The target is a CR-type domain-containing protein from Oscillatoriales.

Target sequence: MTKQEPSTIGDTPTASLGERATPKTALTHVPCAYCRGTGKDRYQIMSPLSTCPVCHGRRSHELPSPVITCAYCRGTGASPIGARNPCLACGGKGVQGRSPESSPCKACGGTGRQGSTGFYCHPCHGSGRQS

Starting nanobody, numbered sequentially along the chain like the target: QVQLVESGGGLVQPGGSLRLSCVDSRSSFSPIFMNWYRQAPGKERELVAALFSDGGTFYADSVKGRFTISRDNAKNTVYLQMRDLKPEDTAVYYCNLLYDRGEPTSPWGQGTQVTVSS

This is the structural model for those sequences.
Amino acid sequence: MTKQEPSTIGDTPTASLGERATPKTALTHVPCAYCRGTGKDRYQIMSPLSTCPVCHGRRSHELPSPVITCAYCRGTGASPIGARNPCLACGGKGVQGRSPESSPCKACGGTGRQGSTGFYCHPCHGSGRQS
Amino acid sequence: QVQLVESGGGLVQPGGSLRLSCVDSRSSFSPIFMNWYRQAPGKERELVAALFSDGGTFYADSVKGRFTISRDNAKNTVYLQMRDLKPEDTAVYYCNLLYDRGEPTSPWGQGTQVTVSS
């Protein structure tokens, strides 16, 4: 069960070849979806100078691999039912951490959404996947 | 099977231009996040550019104004147009595609080498 596809492709720089061949601390920068990487408040309600409430001005997030697209917001980082709000399922990042071997959530069928109401699927927390 | 192929790298003089391409063999899926990364010798892989599902873009400060990410939906191809290349842009460039419905990300490809030197 160690087939984590240990990011062998991207983490094969000469500097990492000595250990267990599977660096567990591989990090991936993901651009902040809510602010589109600007670092600014997407809607500028308070001020054009306001920082993004999701990334706090950092413009991206550094996350352990692997990541998947948040099925609930479909990668936008914005709540589907409240355009001014960061996505409640992913917090606005547009992605979630999930095992690449996960399967579609049985409760929502992979949509990350609860029926036709537009709320996120609680069993999978909006990811559309389950272990 | 998902297989990413990066191409378009090469040796170029400072100030030159290259256009990188990334192709995914899975023609039945349209990516909704498209990213370019690079990794220089002895350094960590870094995010260079991204194209969001709504058409928004992101560029690292070191490449802003010089690099442009784009896509051709009909060919399932993602591009990175690089202009005014500098020696510090020398690296292996990788693309990364994320798909709708939380499908697993594509495995990393082999990358394409970009070398900027006189």

The structures are computed rather than measured, and so is every effect on binding, which reflects how a structure predictor rates the interface.

## Candidate 1: F58R

With F58R in the binder's CDR2, predicted affinity is far lower. The phenylalanine lies against the target's P31, G37 and R59, whereas the arginine variant cannot be docked with confidence. Losing the ring and bringing a positive charge up to target R59 are both plausible causes. The starting design remains the parent sequence.

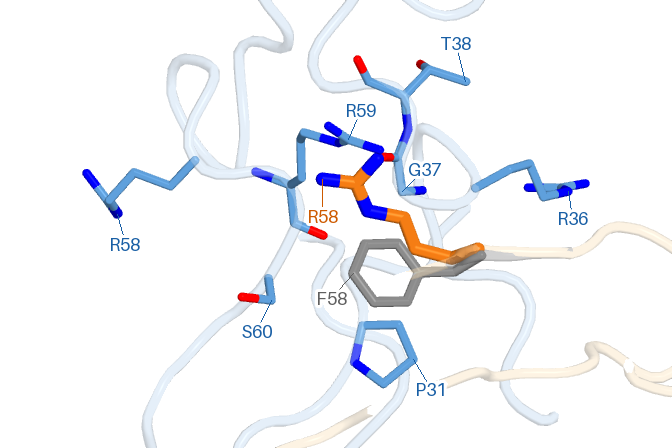
F58R laid onto the earlier design's pose near target P31, G37 and R59, with the old side chain gray, the new one orange and target residues blue. The close-ups each come from a single predicted structure, whose polar contacts are dashed; a bond that most other predictions lack is treated as absent in the text.

## Candidate 2: T57S

T57S leaves predicted binding essentially unchanged. This CDR2 threonine only grazes target R36, and serine grazes R36 and G37, so the missing methyl probably has little to do. The pose shifts, bringing binder L47 against target V30 and the backbone of binder G102 into a hydrogen bond with target R129, without net benefit. T57 stays.

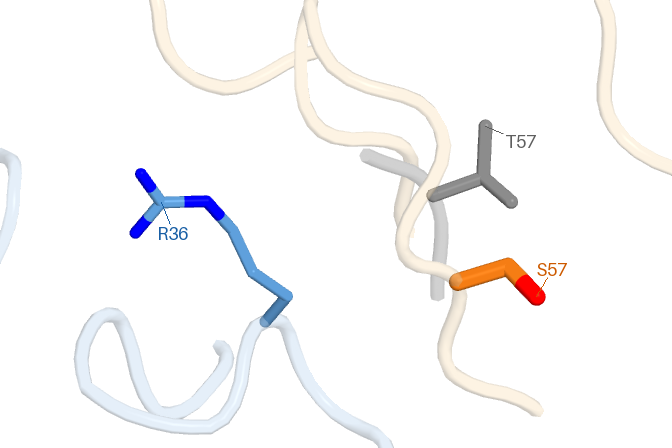
T57S beside target R36.

## Candidate 3: D100V

The predicted effect of D100V, in CDR3, is strongly positive. The aspartate brushes target R74 without forming a salt bridge, and valine lightly touches both T69 and R74. Those contacts hardly explain so large a gain, but the pose also shifts, adding packing of binder F33 on target G94 and binder L47 on target V30. Removing a poorly paired charge may let the surfaces settle together. V100 enters the parent sequence.

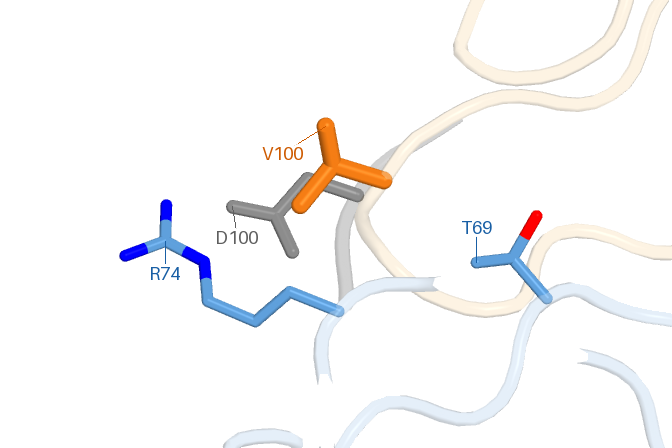
D100V with target T69 and R74.

## Candidate 4: F33Y + T57A + F58L

For F33Y + T57A + F58L, predicted binding is greatly reduced, and no reliable pose emerges. In the parent sequence, F33 of CDR1 rests on the target's P31, A33, G75, G94 and V95, a largely nonpolar patch that may not welcome a hydroxyl. Binder F58 also loses its ring, while T57 has little contact to lose. The blame cannot be apportioned from this candidate, and all three are dropped.

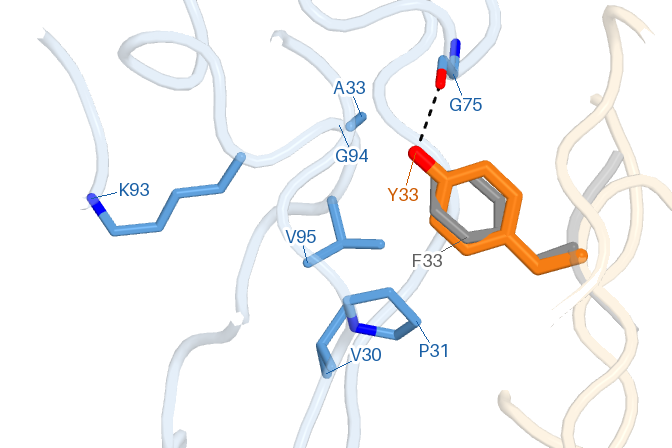
F33Y among target P31, A33, G75, G94 and V95.

## Candidate 5: I32V + T57Y + E103P

Together, I32V + T57Y + E103P are predicted to be very harmful. The complex becomes uncertain, although all three original residues make only glancing contacts: binder I32 with target T69, R74 and G75, T57 with target R36, and E103 with target R129. These contacts do not explain the loss. A bulky tyrosine or a proline-constrained CDR3 might be responsible, and none of the three is kept.

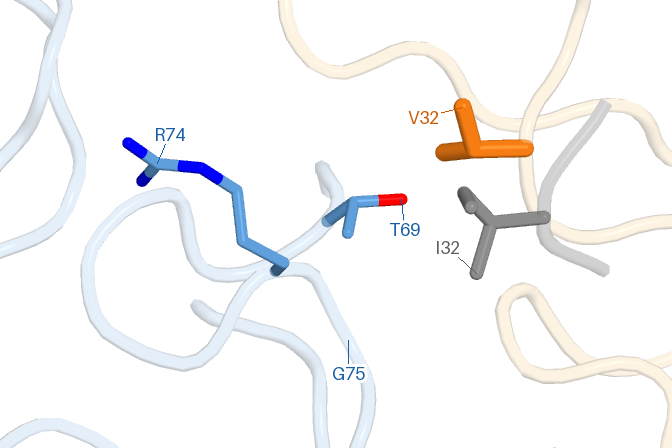
I32V near target T69, R74 and G75.

## Candidate 6: F33W + F52Y + G102S

Predicted affinity falls steeply with F33W + F52Y + G102S, and the binder has no dependable placement. Two rings that meet the target's P31 and A33 grow at once: F33, and F52 of CDR2, which also lies along target R36. Binder G102, skimming target I68, T69 and R129, loses some backbone freedom. Crowding around P31 is one possible reading, but no substitution is isolated. The parent sequence stands.

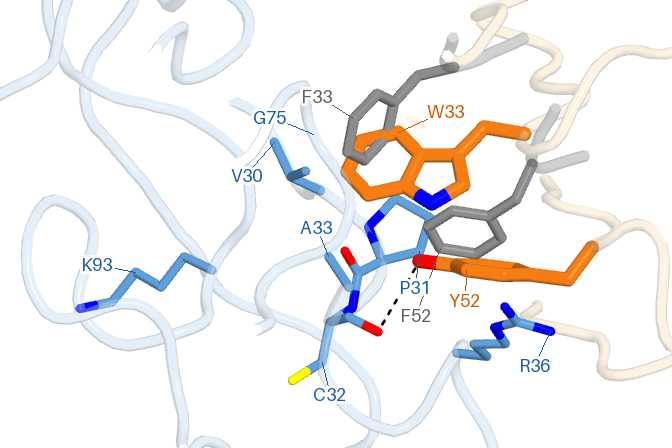
F33W and F52Y around target P31, A33, R36 and G75.

## Candidate 7: V100Q

V100Q is far inferior by the computed score. Valine lightly touches target T69 and R74, and glutamine keeps only the touch on T69. Since glutamine is neutral, shedding the original aspartate's charge seems insufficient, and valine's compact, nonpolar shape probably matters too. V100 is retained.

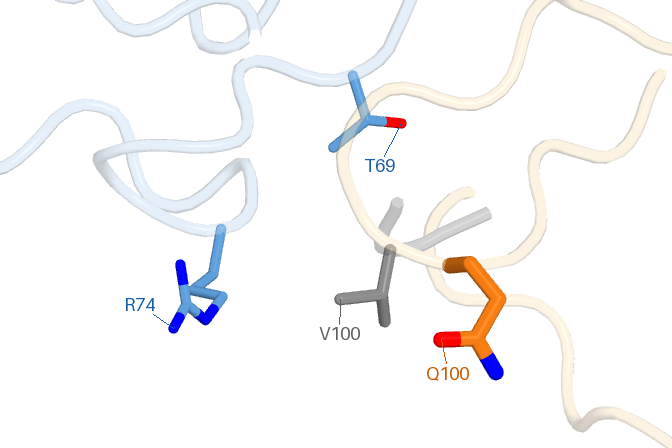
V100Q next to target T69 and R74.

## Candidate 8: F33L

F33L improves predicted binding. Where phenylalanine spreads over the target's P31, A33, G75, G94 and V95, leucine packs only against P31, so the gain does not come from wider contact here. A smaller hydrophobic side chain may keep the useful proline contact while letting its neighbours seat more comfortably. L33 is carried forward alongside V100.

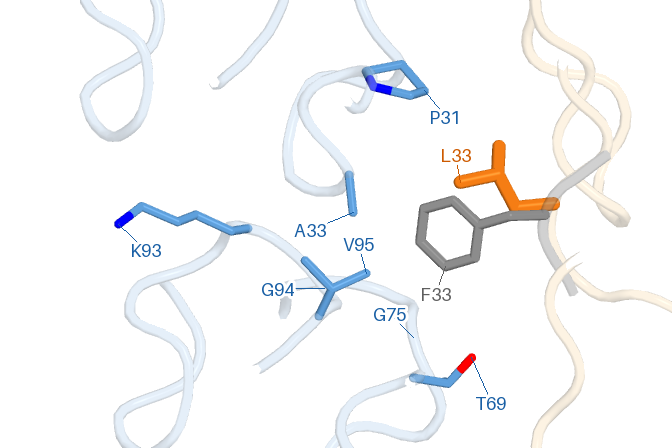
F33L with target P31, A33, G75, G94 and V95.

## Candidate 9: F52Y + D54G + Y59E

The combination F52Y + D54G + Y59E has a strongly negative predicted effect and yields no trustworthy pose. In the parent's CDR2, F52 covers target P31, A33 and R36, D54 packs and forms a salt bridge with R36, and Y59 hydrogen-bonds through its backbone to target R59. Glycine necessarily gives up the salt bridge, but F52Y also features in another set with no reliable pose, so the cause stays open. All three are discarded.

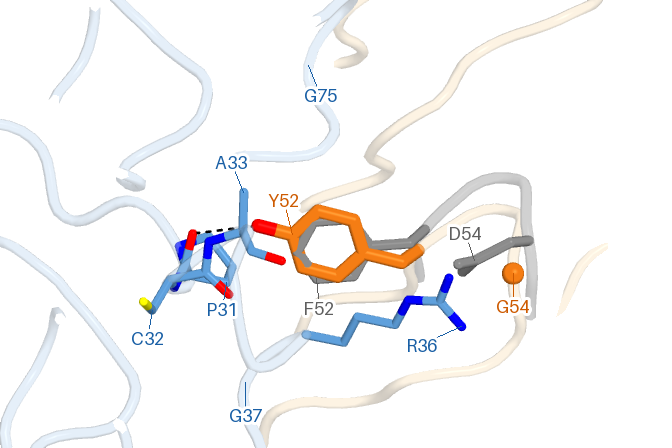
F52Y and D54G near target P31, A33 and R36.

## Candidate 10: V100G

Predicted affinity is lower with V100G. In the current parent sequence, valine packs against target R74, while glycine merely brushes T69. Binder K64 also comes close to target R59, pairing two positive charges. Lost packing and a looser CDR3 could both contribute, and valine stays.

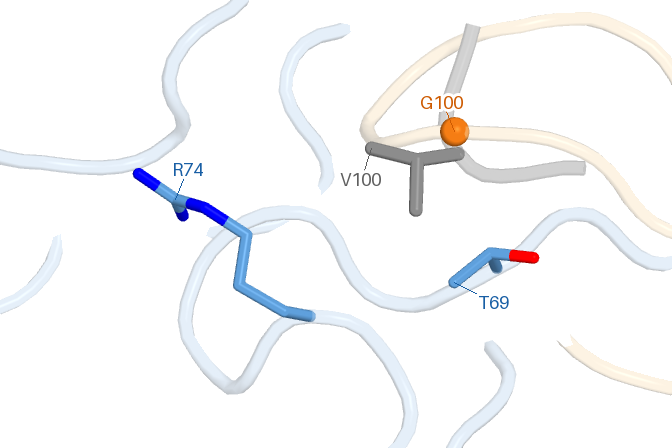
V100G beside target T69 and R74.

## Candidate 11: L33R

L33R sharply reduces predicted binding. Arginine preserves leucine's packing on target P31 and even adds a hydrogen bond to the backbone of target G75. That bond probably cannot repay the cost of placing a long, charged side chain in a mostly nonpolar spot. The parent sequence keeps L33.

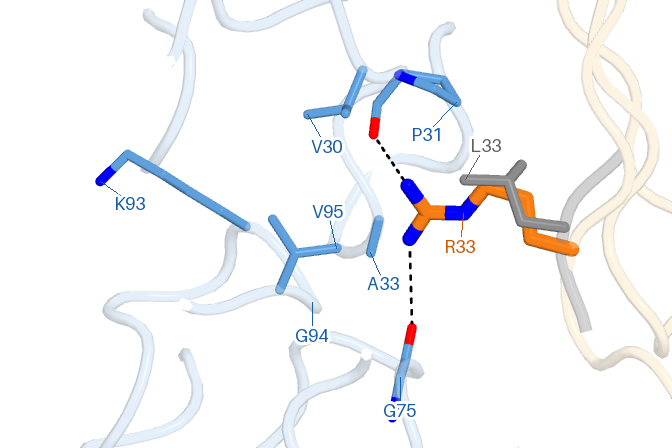
L33R among target P31, G75 and V95.

## Candidate 12: L33E

L33E is predicted to be very harmful. Leucine's contact with target P31 gives way to a complex that cannot be modelled confidently. With both charges faring badly, and leucine outdoing phenylalanine, the position appears to suit a medium-sized hydrophobic residue. L33 stays in place.

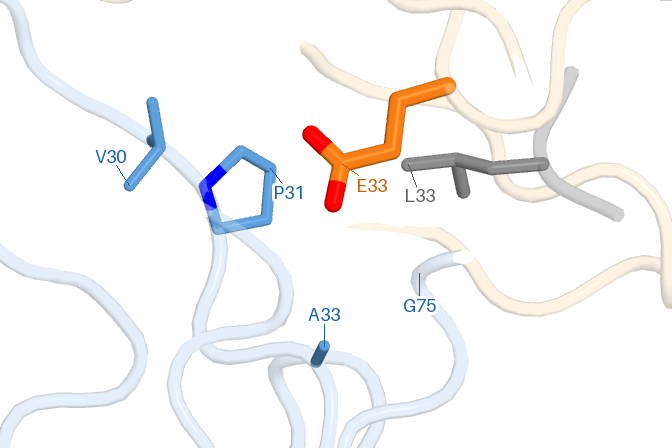
L33E near target V30, P31, A33 and G75.

## Candidate 13: F58L

On its own, F58L gives much lower predicted affinity. Phenylalanine spans the target's P31, G37, R59 and S60, but leucine reaches only G37 and R59. Binder N35 picks up contact with P31, while binder L47 loses target V30. Taken with F58R, this suggests that the broad, flat ring matters beyond simple hydrophobicity. F58L could also have been enough to account for candidate 4, and it is not adopted.

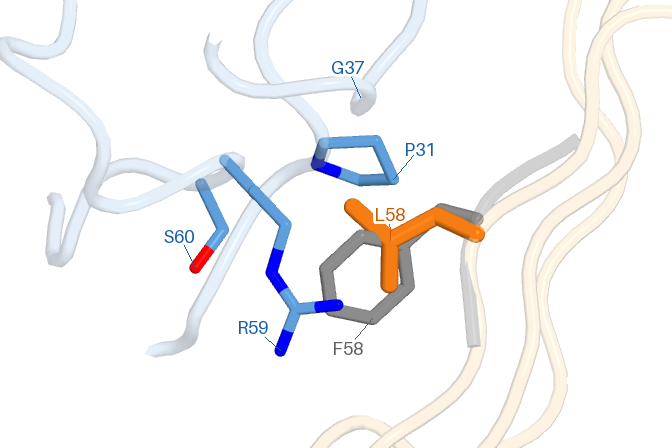
F58L with target P31, G37, R59 and S60.

## Candidate 14: P104L

P104L is predicted to be harmless, though it brings no gain. The CDR3 proline rests against target P100, and leucine finds no consistent partner. That proline contact therefore looks dispensable. The parent sequence is left as it is.

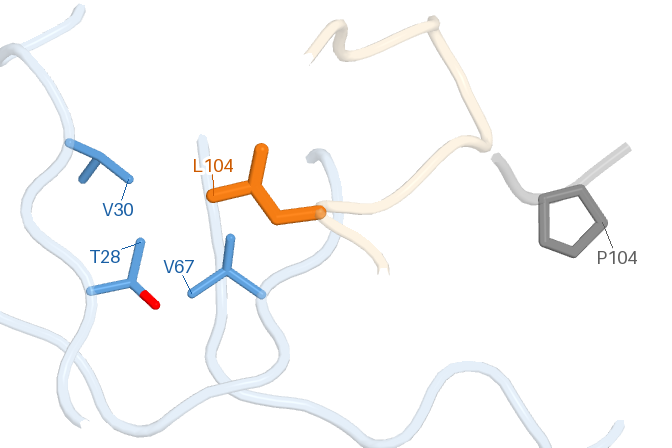
P104L, with the old binder laid onto the new pose, near target T28, V30 and V67.

## Candidate 15: V100H

With V100H, the predicted effect is negative. Histidine packs against target R74 as valine does and adds a hydrogen bond to it, but binder P104 loses its contact with target P100. That contact alone seems expendable, so the ring may instead be disturbing how CDR3 sits. Valine is kept, having outperformed aspartate, glutamine, glycine and histidine.

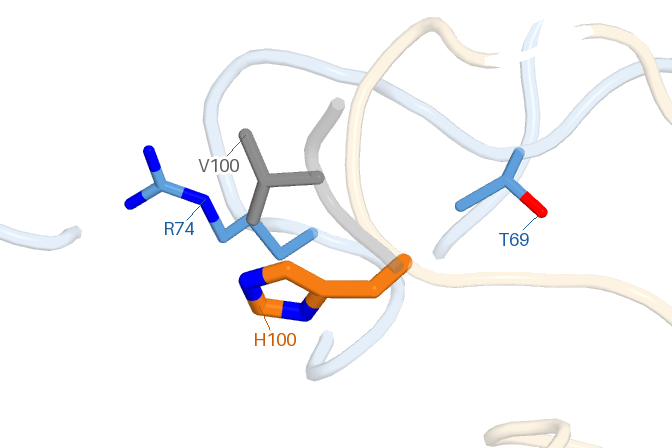
V100H with target T69 and R74.

## Candidate 16: L98F + G102P + T105G

Predicted affinity is higher with L98F + G102P + T105G, all in CDR3. Binder L98 only skims target T69 and V95, whereas phenylalanine nestles against V30, V67, I68 and V95, a hydrophobic patch well suited to a ring. G102 and T105 have no persistent contacts. In their place, P102 packs on target I68, P100 and R129, and G105 makes a backbone hydrogen bond to target E101. Binder P104 loses target P100. Fuller packing and a reshaped loop plausibly explain the gain, though no single substitution can be credited. All three are carried forward.

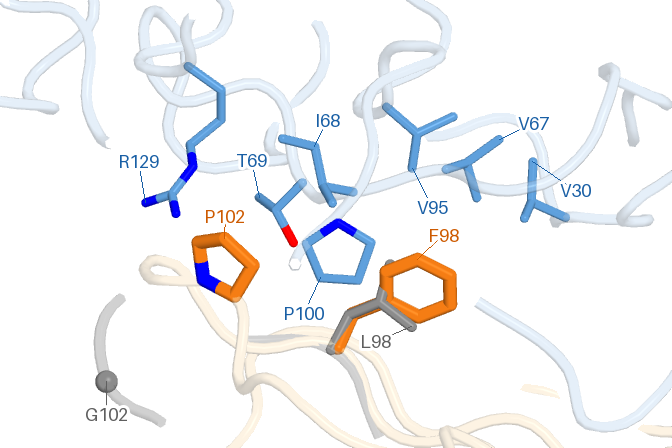
L98F and G102P among target V30, V67, I68, V95, P100 and R129.

## What the predictions favor

The best design overall carries F33L + L98F + D100V + G102P + T105G. Its interface is modelled with confidence, and its predicted binding is far better than that of the starting nanobody.

Final sequence: QVQLVESGGGLVQPGGSLRLSCVDSRSSFSPILMNWYRQAPGKERELVAALFSDGGTFYADSVKGRFTISRDNAKNTVYLQMRDLKPEDTAVYYCNLFYVRPEPGSPWGQGTQVTVSS

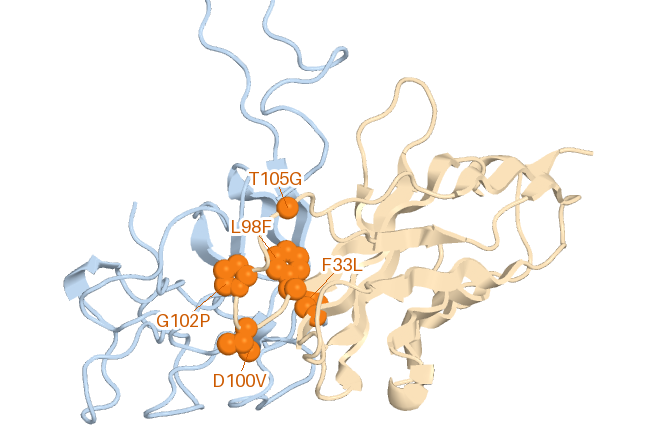
The whole final complex, with the target pale blue, the binder pale orange and the side chains that differ from the start as orange spheres.

The predictions favor a hydrophobic surround for the target's P31, supplied by binder L33, L47, A50, F52 and F58. The clearest preferences are for a medium-sized aliphatic residue at 33 and the phenylalanine ring at 58. Around this core, binder Y37 packs on target H29 and hydrogen-bonds to its backbone, while D54 and D61 form salt bridges with target R36 and R59 respectively. These polar contacts appear in both the starting and final models, though none is tested alone.

In CDR3, the predictions favor compact, nonpolar valine at 100 against target R74, beside the backbone hydrogen bond from binder Y99 to target T69. They also favor F98, P102 and G105 as a set, covering the target's V30, V67, I68 and V95 and reaching P100 and E101. Binder positions 57 and 104 tolerate serine and leucine respectively. The things to avoid are either charge at binder position 33, replacing the ring at 58 with leucine or arginine, and polar residues or glycine at 100. At both 33 and 100, a well-fitting nonpolar side chain is predicted to serve better than one that adds a hydrogen bond.